Scientist: The surface our minibinder covers is a hydrophobic patch with a charged rim, on a putative gamma-glutamylcyclotransferase from Hypocreomycetidae.

The target is: MSGDYTAFFYGTLMVPEVFFTVTLNTASPPKALSDLYAFCPAVLKDHARHRVVHEDYPGVIAEQGHSVLGVFATGLTEANLEKLDLFEGPEYQRQSVSVTVLDKNGKEVKEVKTNTYIFIDADLLEKREWDIEEFKSEKLSMWTRNEFVFEGCLVPANVKTNST

The 92-residue starting binder is: RSLIDELLERIRGAESLEEIVDRTVEFVAENRISPIYLRAPASGPLRRFLRARLAASEEDRRRVKRRLAELLPKARSEEERDVIYYIAQVIN

Colleague: The patch includes target Val18, Thr21, Phe87, Met142 and Trp143, bordered by Glu55, Glu91 and Arg145. Every structure and outcome here is computed, and none is measured.

Scientist: Each variant builds on the incumbent, the best design so far. What about I36R, A40G and P41R?

Colleague: All three original residues touch target Phe87; Ile36 also meets target Val18, Thr21 and Trp143, and Pro41 target Tyr57, Glu88 and Tyr92. Predicted affinity falls sharply, with no reliable pose. The patch probably resists buried charge.

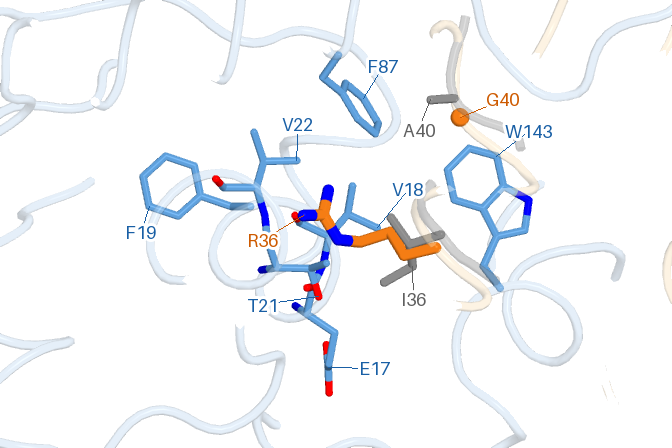
I36R and A40G overlaid on the earlier pose near target Phe87 and Trp143, with old side chains gray, new ones orange and target residues blue. Here and below, any dashes link polar atoms that lie close in one sampled model; the text counts only contacts that most of the models share.

Scientist: Y37Q and R47N?

Colleague: Binder Tyr37 touches target Thr21 and Phe87, hydrogen-bonding to the former's backbone, while binder Arg47 salt-bridges target Glu55. Predicted binding is far weaker, and placement is uncertain. Losing the ring or the charge could be responsible.

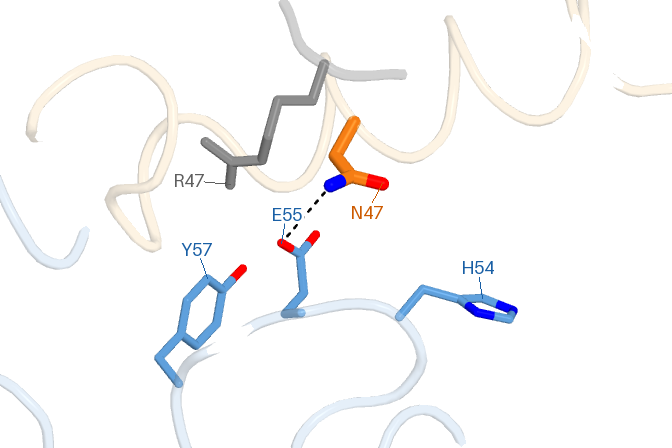
R47N with target His54, Glu55 and Tyr57.

Scientist: Y37F, A42Y and E78D?

Colleague: Beyond those Tyr37 contacts, binder Ala42 shares a backbone hydrogen bond with target Phe87, and binder Glu78 salt-bridges target Arg145. This variant is inferior by the score. Binder Tyr42 keeps its bond, but Phe37 loses its hydrogen bond and Asp78 its bridge, suggesting that the hydroxyl or the acid's reach matters.

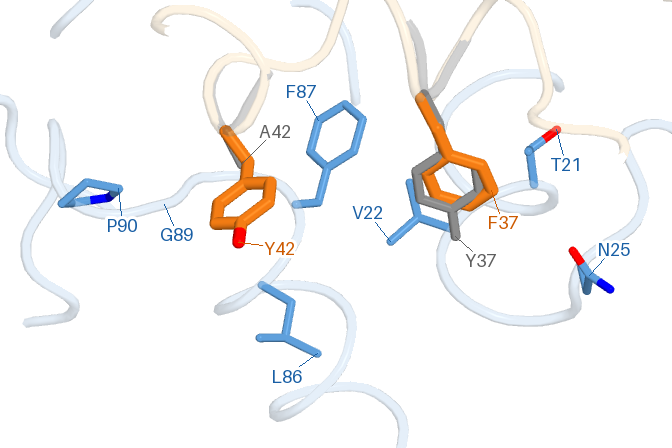
A42Y and Y37F with target Thr21, Val22 and Phe87.

Scientist: How about P35E, R39Y and A40V?

Colleague: Binder Pro35 rests against target Trp143 and Arg145, Arg39 against target Met142 and Trp143, and Ala40 against target Phe87. The set is expected to hurt greatly. No dependable pose emerges; added charge or crowding may disturb the patch.

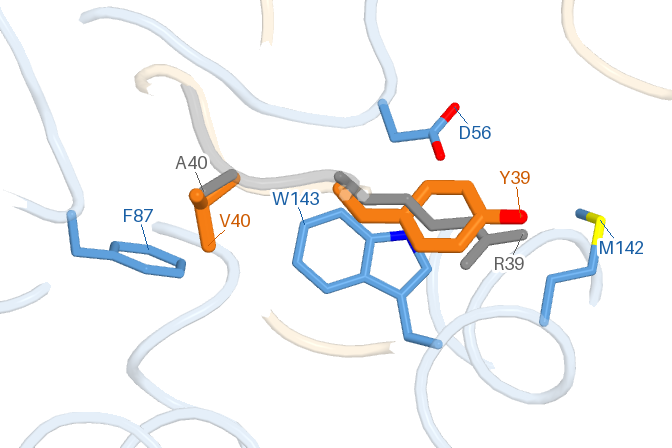
R39Y and A40V overlaid on the earlier pose, with target Phe87, Met142 and Trp143.

Scientist: P41W, A42N and D82A?

Colleague: Binder Pro41 and Ala42 cover target Phe87, and binder Asp82 salt-bridges target Arg145. Predicted affinity is about unchanged, so the incumbent stays. The binder sits differently, with no lasting contact from the new residues, so this says little about their fit in the original pose.

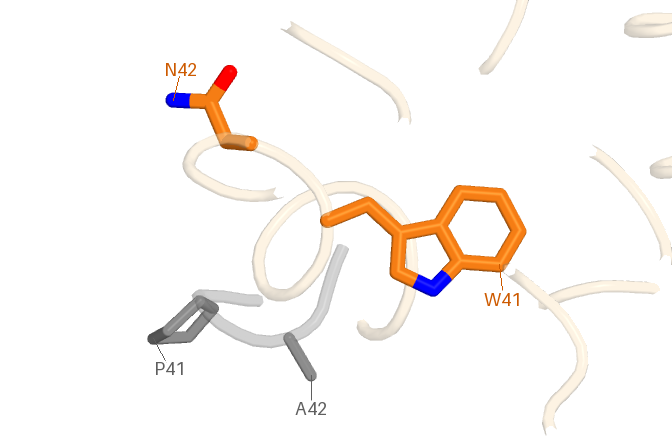
P41W and A42N, with the old binder overlaid on the new pose.

Scientist: A42F, R53E and A55G?

Colleague: Of these, only Ala42 consistently touches the target, at Phe87. Predicted binding is much weaker. Without a trustworthy pose, the cause is unclear.

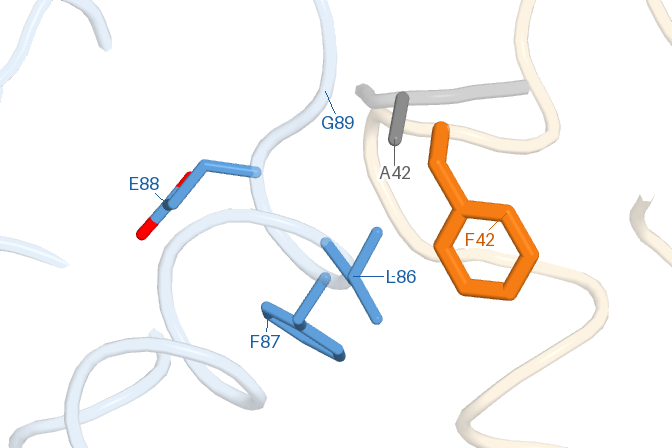
A42F with target Leu86, Phe87 and Glu88.

Scientist: What happens with Y37P, R39Y and Q89E?

Colleague: Binder Tyr37 and Arg39 bond to the backbones of target Thr21 and Met142, respectively, and binder Gln89 touches that methionine. Predicted affinity falls. Binder Tyr39 retains the packing and Glu89 salt-bridges target Lys139, but binder Pro37 loses contact. Proline may also distort helix 3.

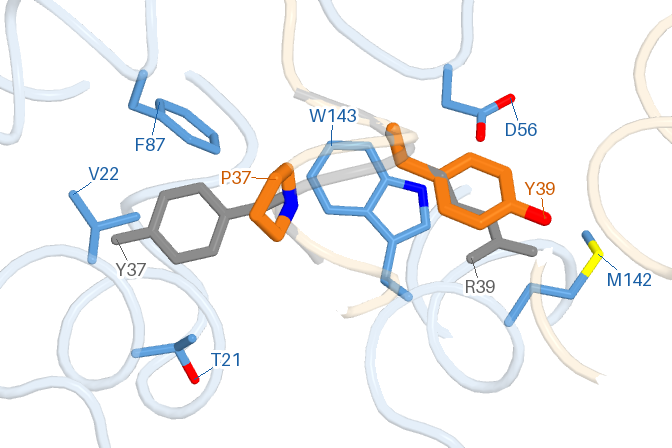
R39Y and Y37P with target Thr21, Met142 and Trp143.

Scientist: I36L and A42E?

Colleague: Binder Ile36 sits in the patch, and Ala42 lies against target Phe87. The variant is far inferior by the score, with no clear placement. Leucine's different branching, or an acid near target Glu88, may fit poorly.

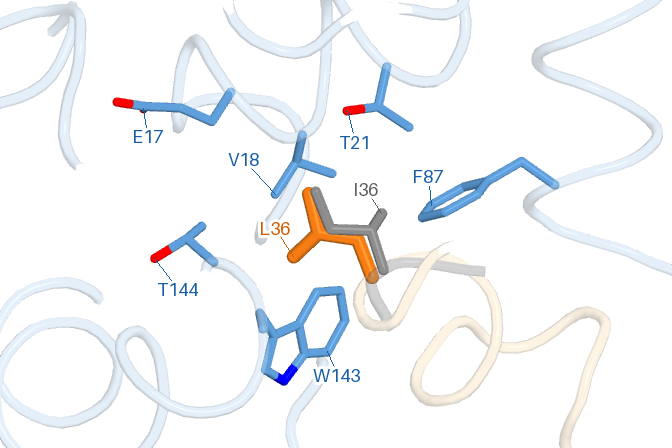
I36L overlaid on the earlier pose, with target Val18, Phe87 and Trp143.

Scientist: And I36L with R48K and D82E?

Colleague: Besides Ile36 in the patch, binder Arg48 grazes target Glu55 and Glu91, and binder Asp82 pairs with target Arg145. These mutations are expected to hurt, and the pose is unresolved. Both leucine variants suffer, hinting that shape matters at 36, though neither isolates it.

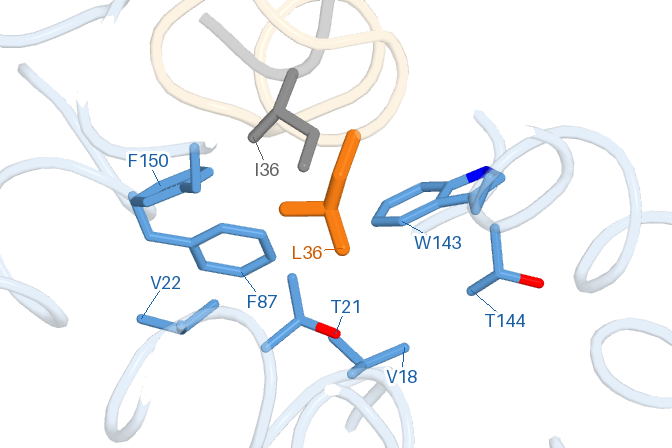
I36L with target Val18, Thr21, Phe87 and Trp143.

Scientist: R39Y and G44S?

Colleague: Binder Arg39 lies against target Met142 and Trp143, while binder Gly44 has no stable contact. Predicted affinity rises sharply, making this the incumbent. Binder Tyr39 keeps the packing without the backbone bond, and Ser44 hydrogen-bonds to target Glu91. A ring plausibly suits methionine and tryptophan neighbours, but R39Y also appears in two inferior variants, and neither mutation earns sole credit.

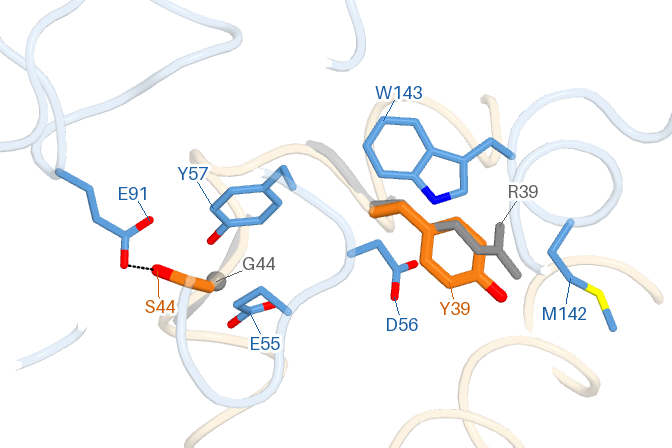
R39Y and G44S with target Glu91, Met142 and Trp143.

Scientist: From there, R1M, S34N and Y85L?

Colleague: Binder Arg1 has no regular partner, Ser34 brushes target Thr21, and binder Tyr85 leans on target Met142. Predicted binding is far weaker. Binder Leu85 retains that contact and Asn34 also grazes target Trp143, while binder Tyr37 stops packing against target Thr21, which may contribute.

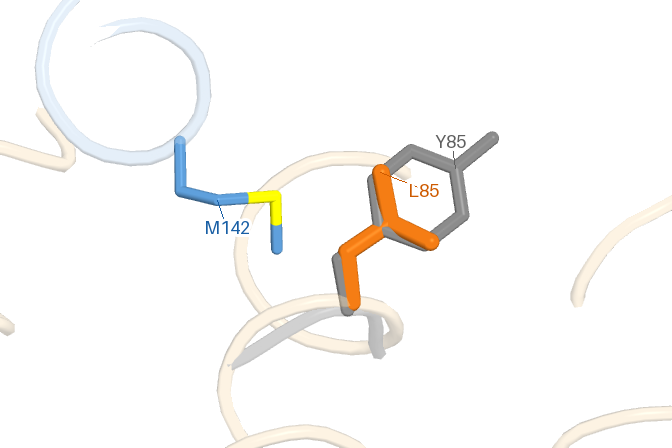
Y85L with target Met142.

Scientist: A52E with Y85L?

Colleague: Binder Ala52 makes no lasting contact, and Tyr85 touches target Met142. The variant is roughly level by the score and is not kept. Binder Leu85 only skims the methionine, and binder Glu78 nears the like-charged target Glu147, apparently at little net cost.

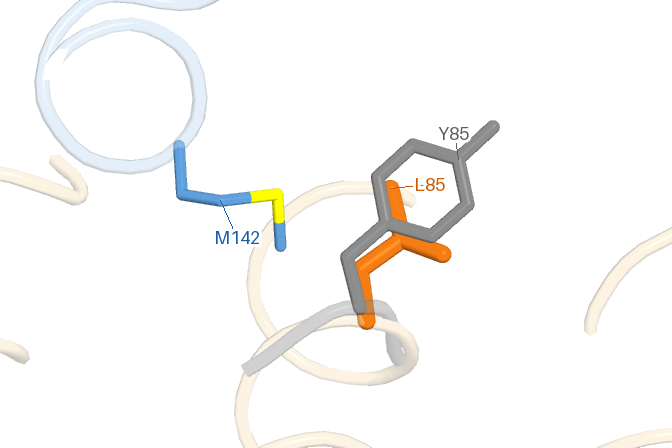
Y85L with target Met142.

Scientist: R1M, L17K and R66E?

Colleague: None of these positions consistently touches the target. Predicted binding is stronger, and all three mutations carry forward. The replacements make no stable contacts either, so the interface does not explain the gain.

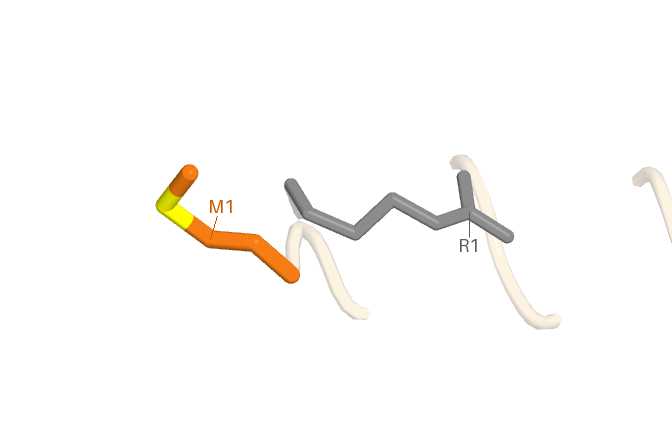
A close view of R1M.

Scientist: What about S34N, A52E and Y85L?

Colleague: Binder Ser34 brushes target Thr21, binder Ala52 lacks a partner, and Tyr85 meets target Met142. The variant is superior by the score and becomes the incumbent. Binder Asn34 grazes target Thr21 and Trp143, and binder Leu85 sits against the methionine. Each mutation appears earlier without a gain, so the combination and background seem to matter.

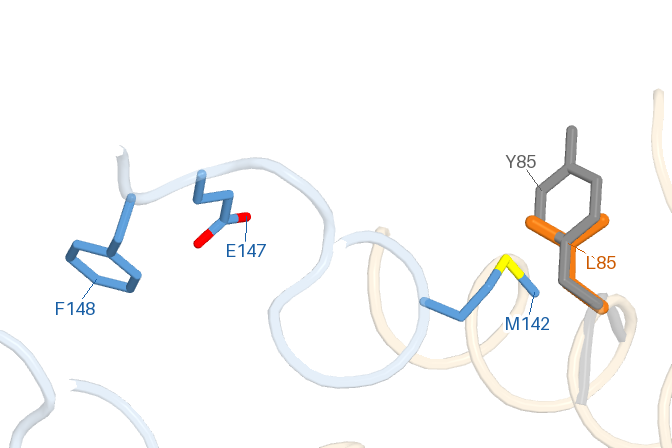
Y85L with target Met142, Glu147 and Phe148.

Scientist: Y37F, Y39Q and P41K?

Colleague: Binder Tyr37 bonds to target Thr21, Tyr39 covers target Met142 and Trp143, and Pro41 nestles among target Tyr57, Phe87 and Tyr92. Predicted affinity falls steeply, leaving no reliable pose. Removing a hydroxyl and a ring while placing charge among aromatics probably undermines several contacts.

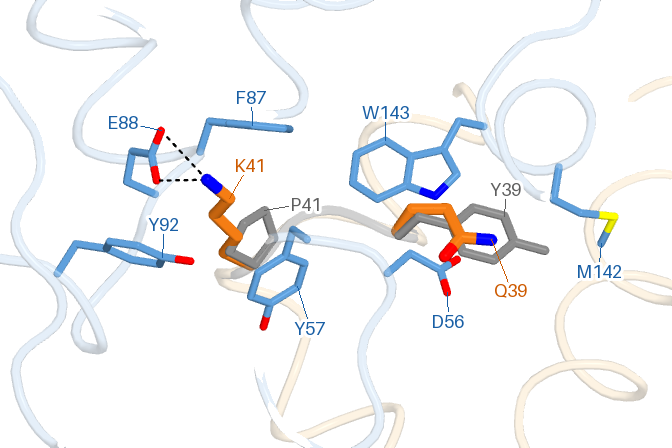
P41K and Y39Q with target Tyr57, Phe87, Met142 and Trp143.

Scientist: I36V, R47W and R51P?

Colleague: Binder Ile36 fills the patch, Arg47 engages target Glu55 and Tyr57, and Arg51 bonds to the backbone of target His54. These are expected to hurt badly. Placement is uncertain; reduced packing, lost polar bonds or proline in helix 4 could each contribute.

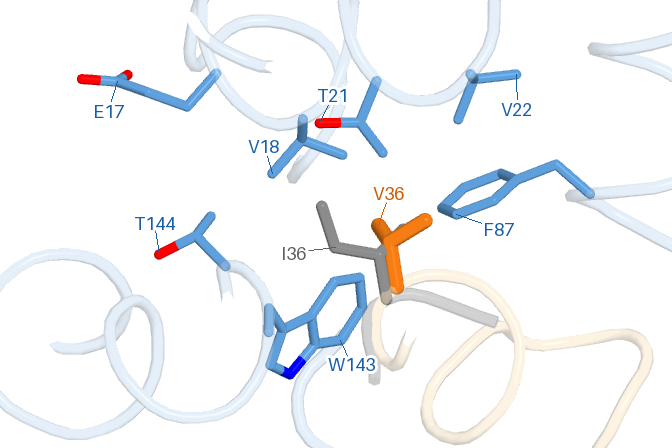
I36V with target Val18, Phe87 and Trp143.

Scientist: S44V, L85I and Y86W?

Colleague: Binder Ser44 bonds to target Glu91, while binder Leu85 and, faintly, Tyr86 touch target Met142. Predicted binding is much weaker. The pose shifts, binder Ile85 and Trp86 lose contact, and Tyr37 loses its bond to target Thr21. Binder Val44 merely grazes the rim, so the missing hydroxyl is one plausible cause.

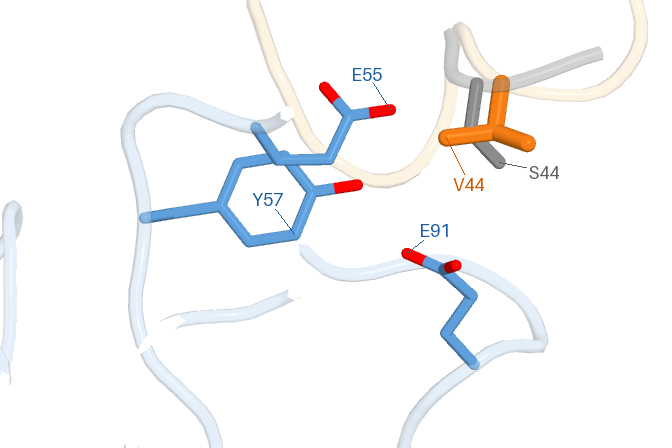
S44V with target Glu55, Tyr57 and Glu91.

Scientist: Which design is best overall?

Colleague: The one carrying R1M, L17K, S34N, R39Y, G44S, A52E, R66E and Y85L. Its predicted binding is far stronger than the starting design's, and its interface is modelled with confidence.

Its sequence is: MSLIDELLERIRGAESKEEIVDRTVEFVAENRINPIYLYAPASSPLRRFLRERLAASEEDRRRVKERLAELLPKARSEEERDVILYIAQVIN

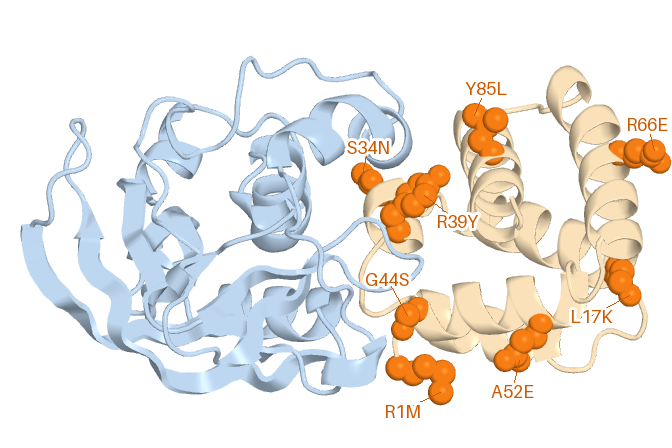
The final complex, with the target pale blue, the binder pale orange and side chains that differ from the start as orange spheres.

Scientist: So what does this target want from a binder?

Colleague: The predictions favor a closely fitting nonpolar centre: binder Pro35 and Ile36 against target Trp143, aromatic Tyr39 and nonpolar Leu85 against target Met142, and compact Ala40, Pro41 and Ala42 over target Phe87. Binder Tyr37 supplies both a ring and a hydrogen bond to target Thr21.

At the rim, they favor a small hydrogen-bond donor at binder position 44 for target Glu91, arginines at 47 and 51 for target Glu55 and the His54 backbone, and acids at 79 and 82 for target Arg145. They argue against charge in the centre, reshaping binder Ile36, and new prolines in the contacting helices. Because every variant combines mutations, these preferences for single positions remain inferences.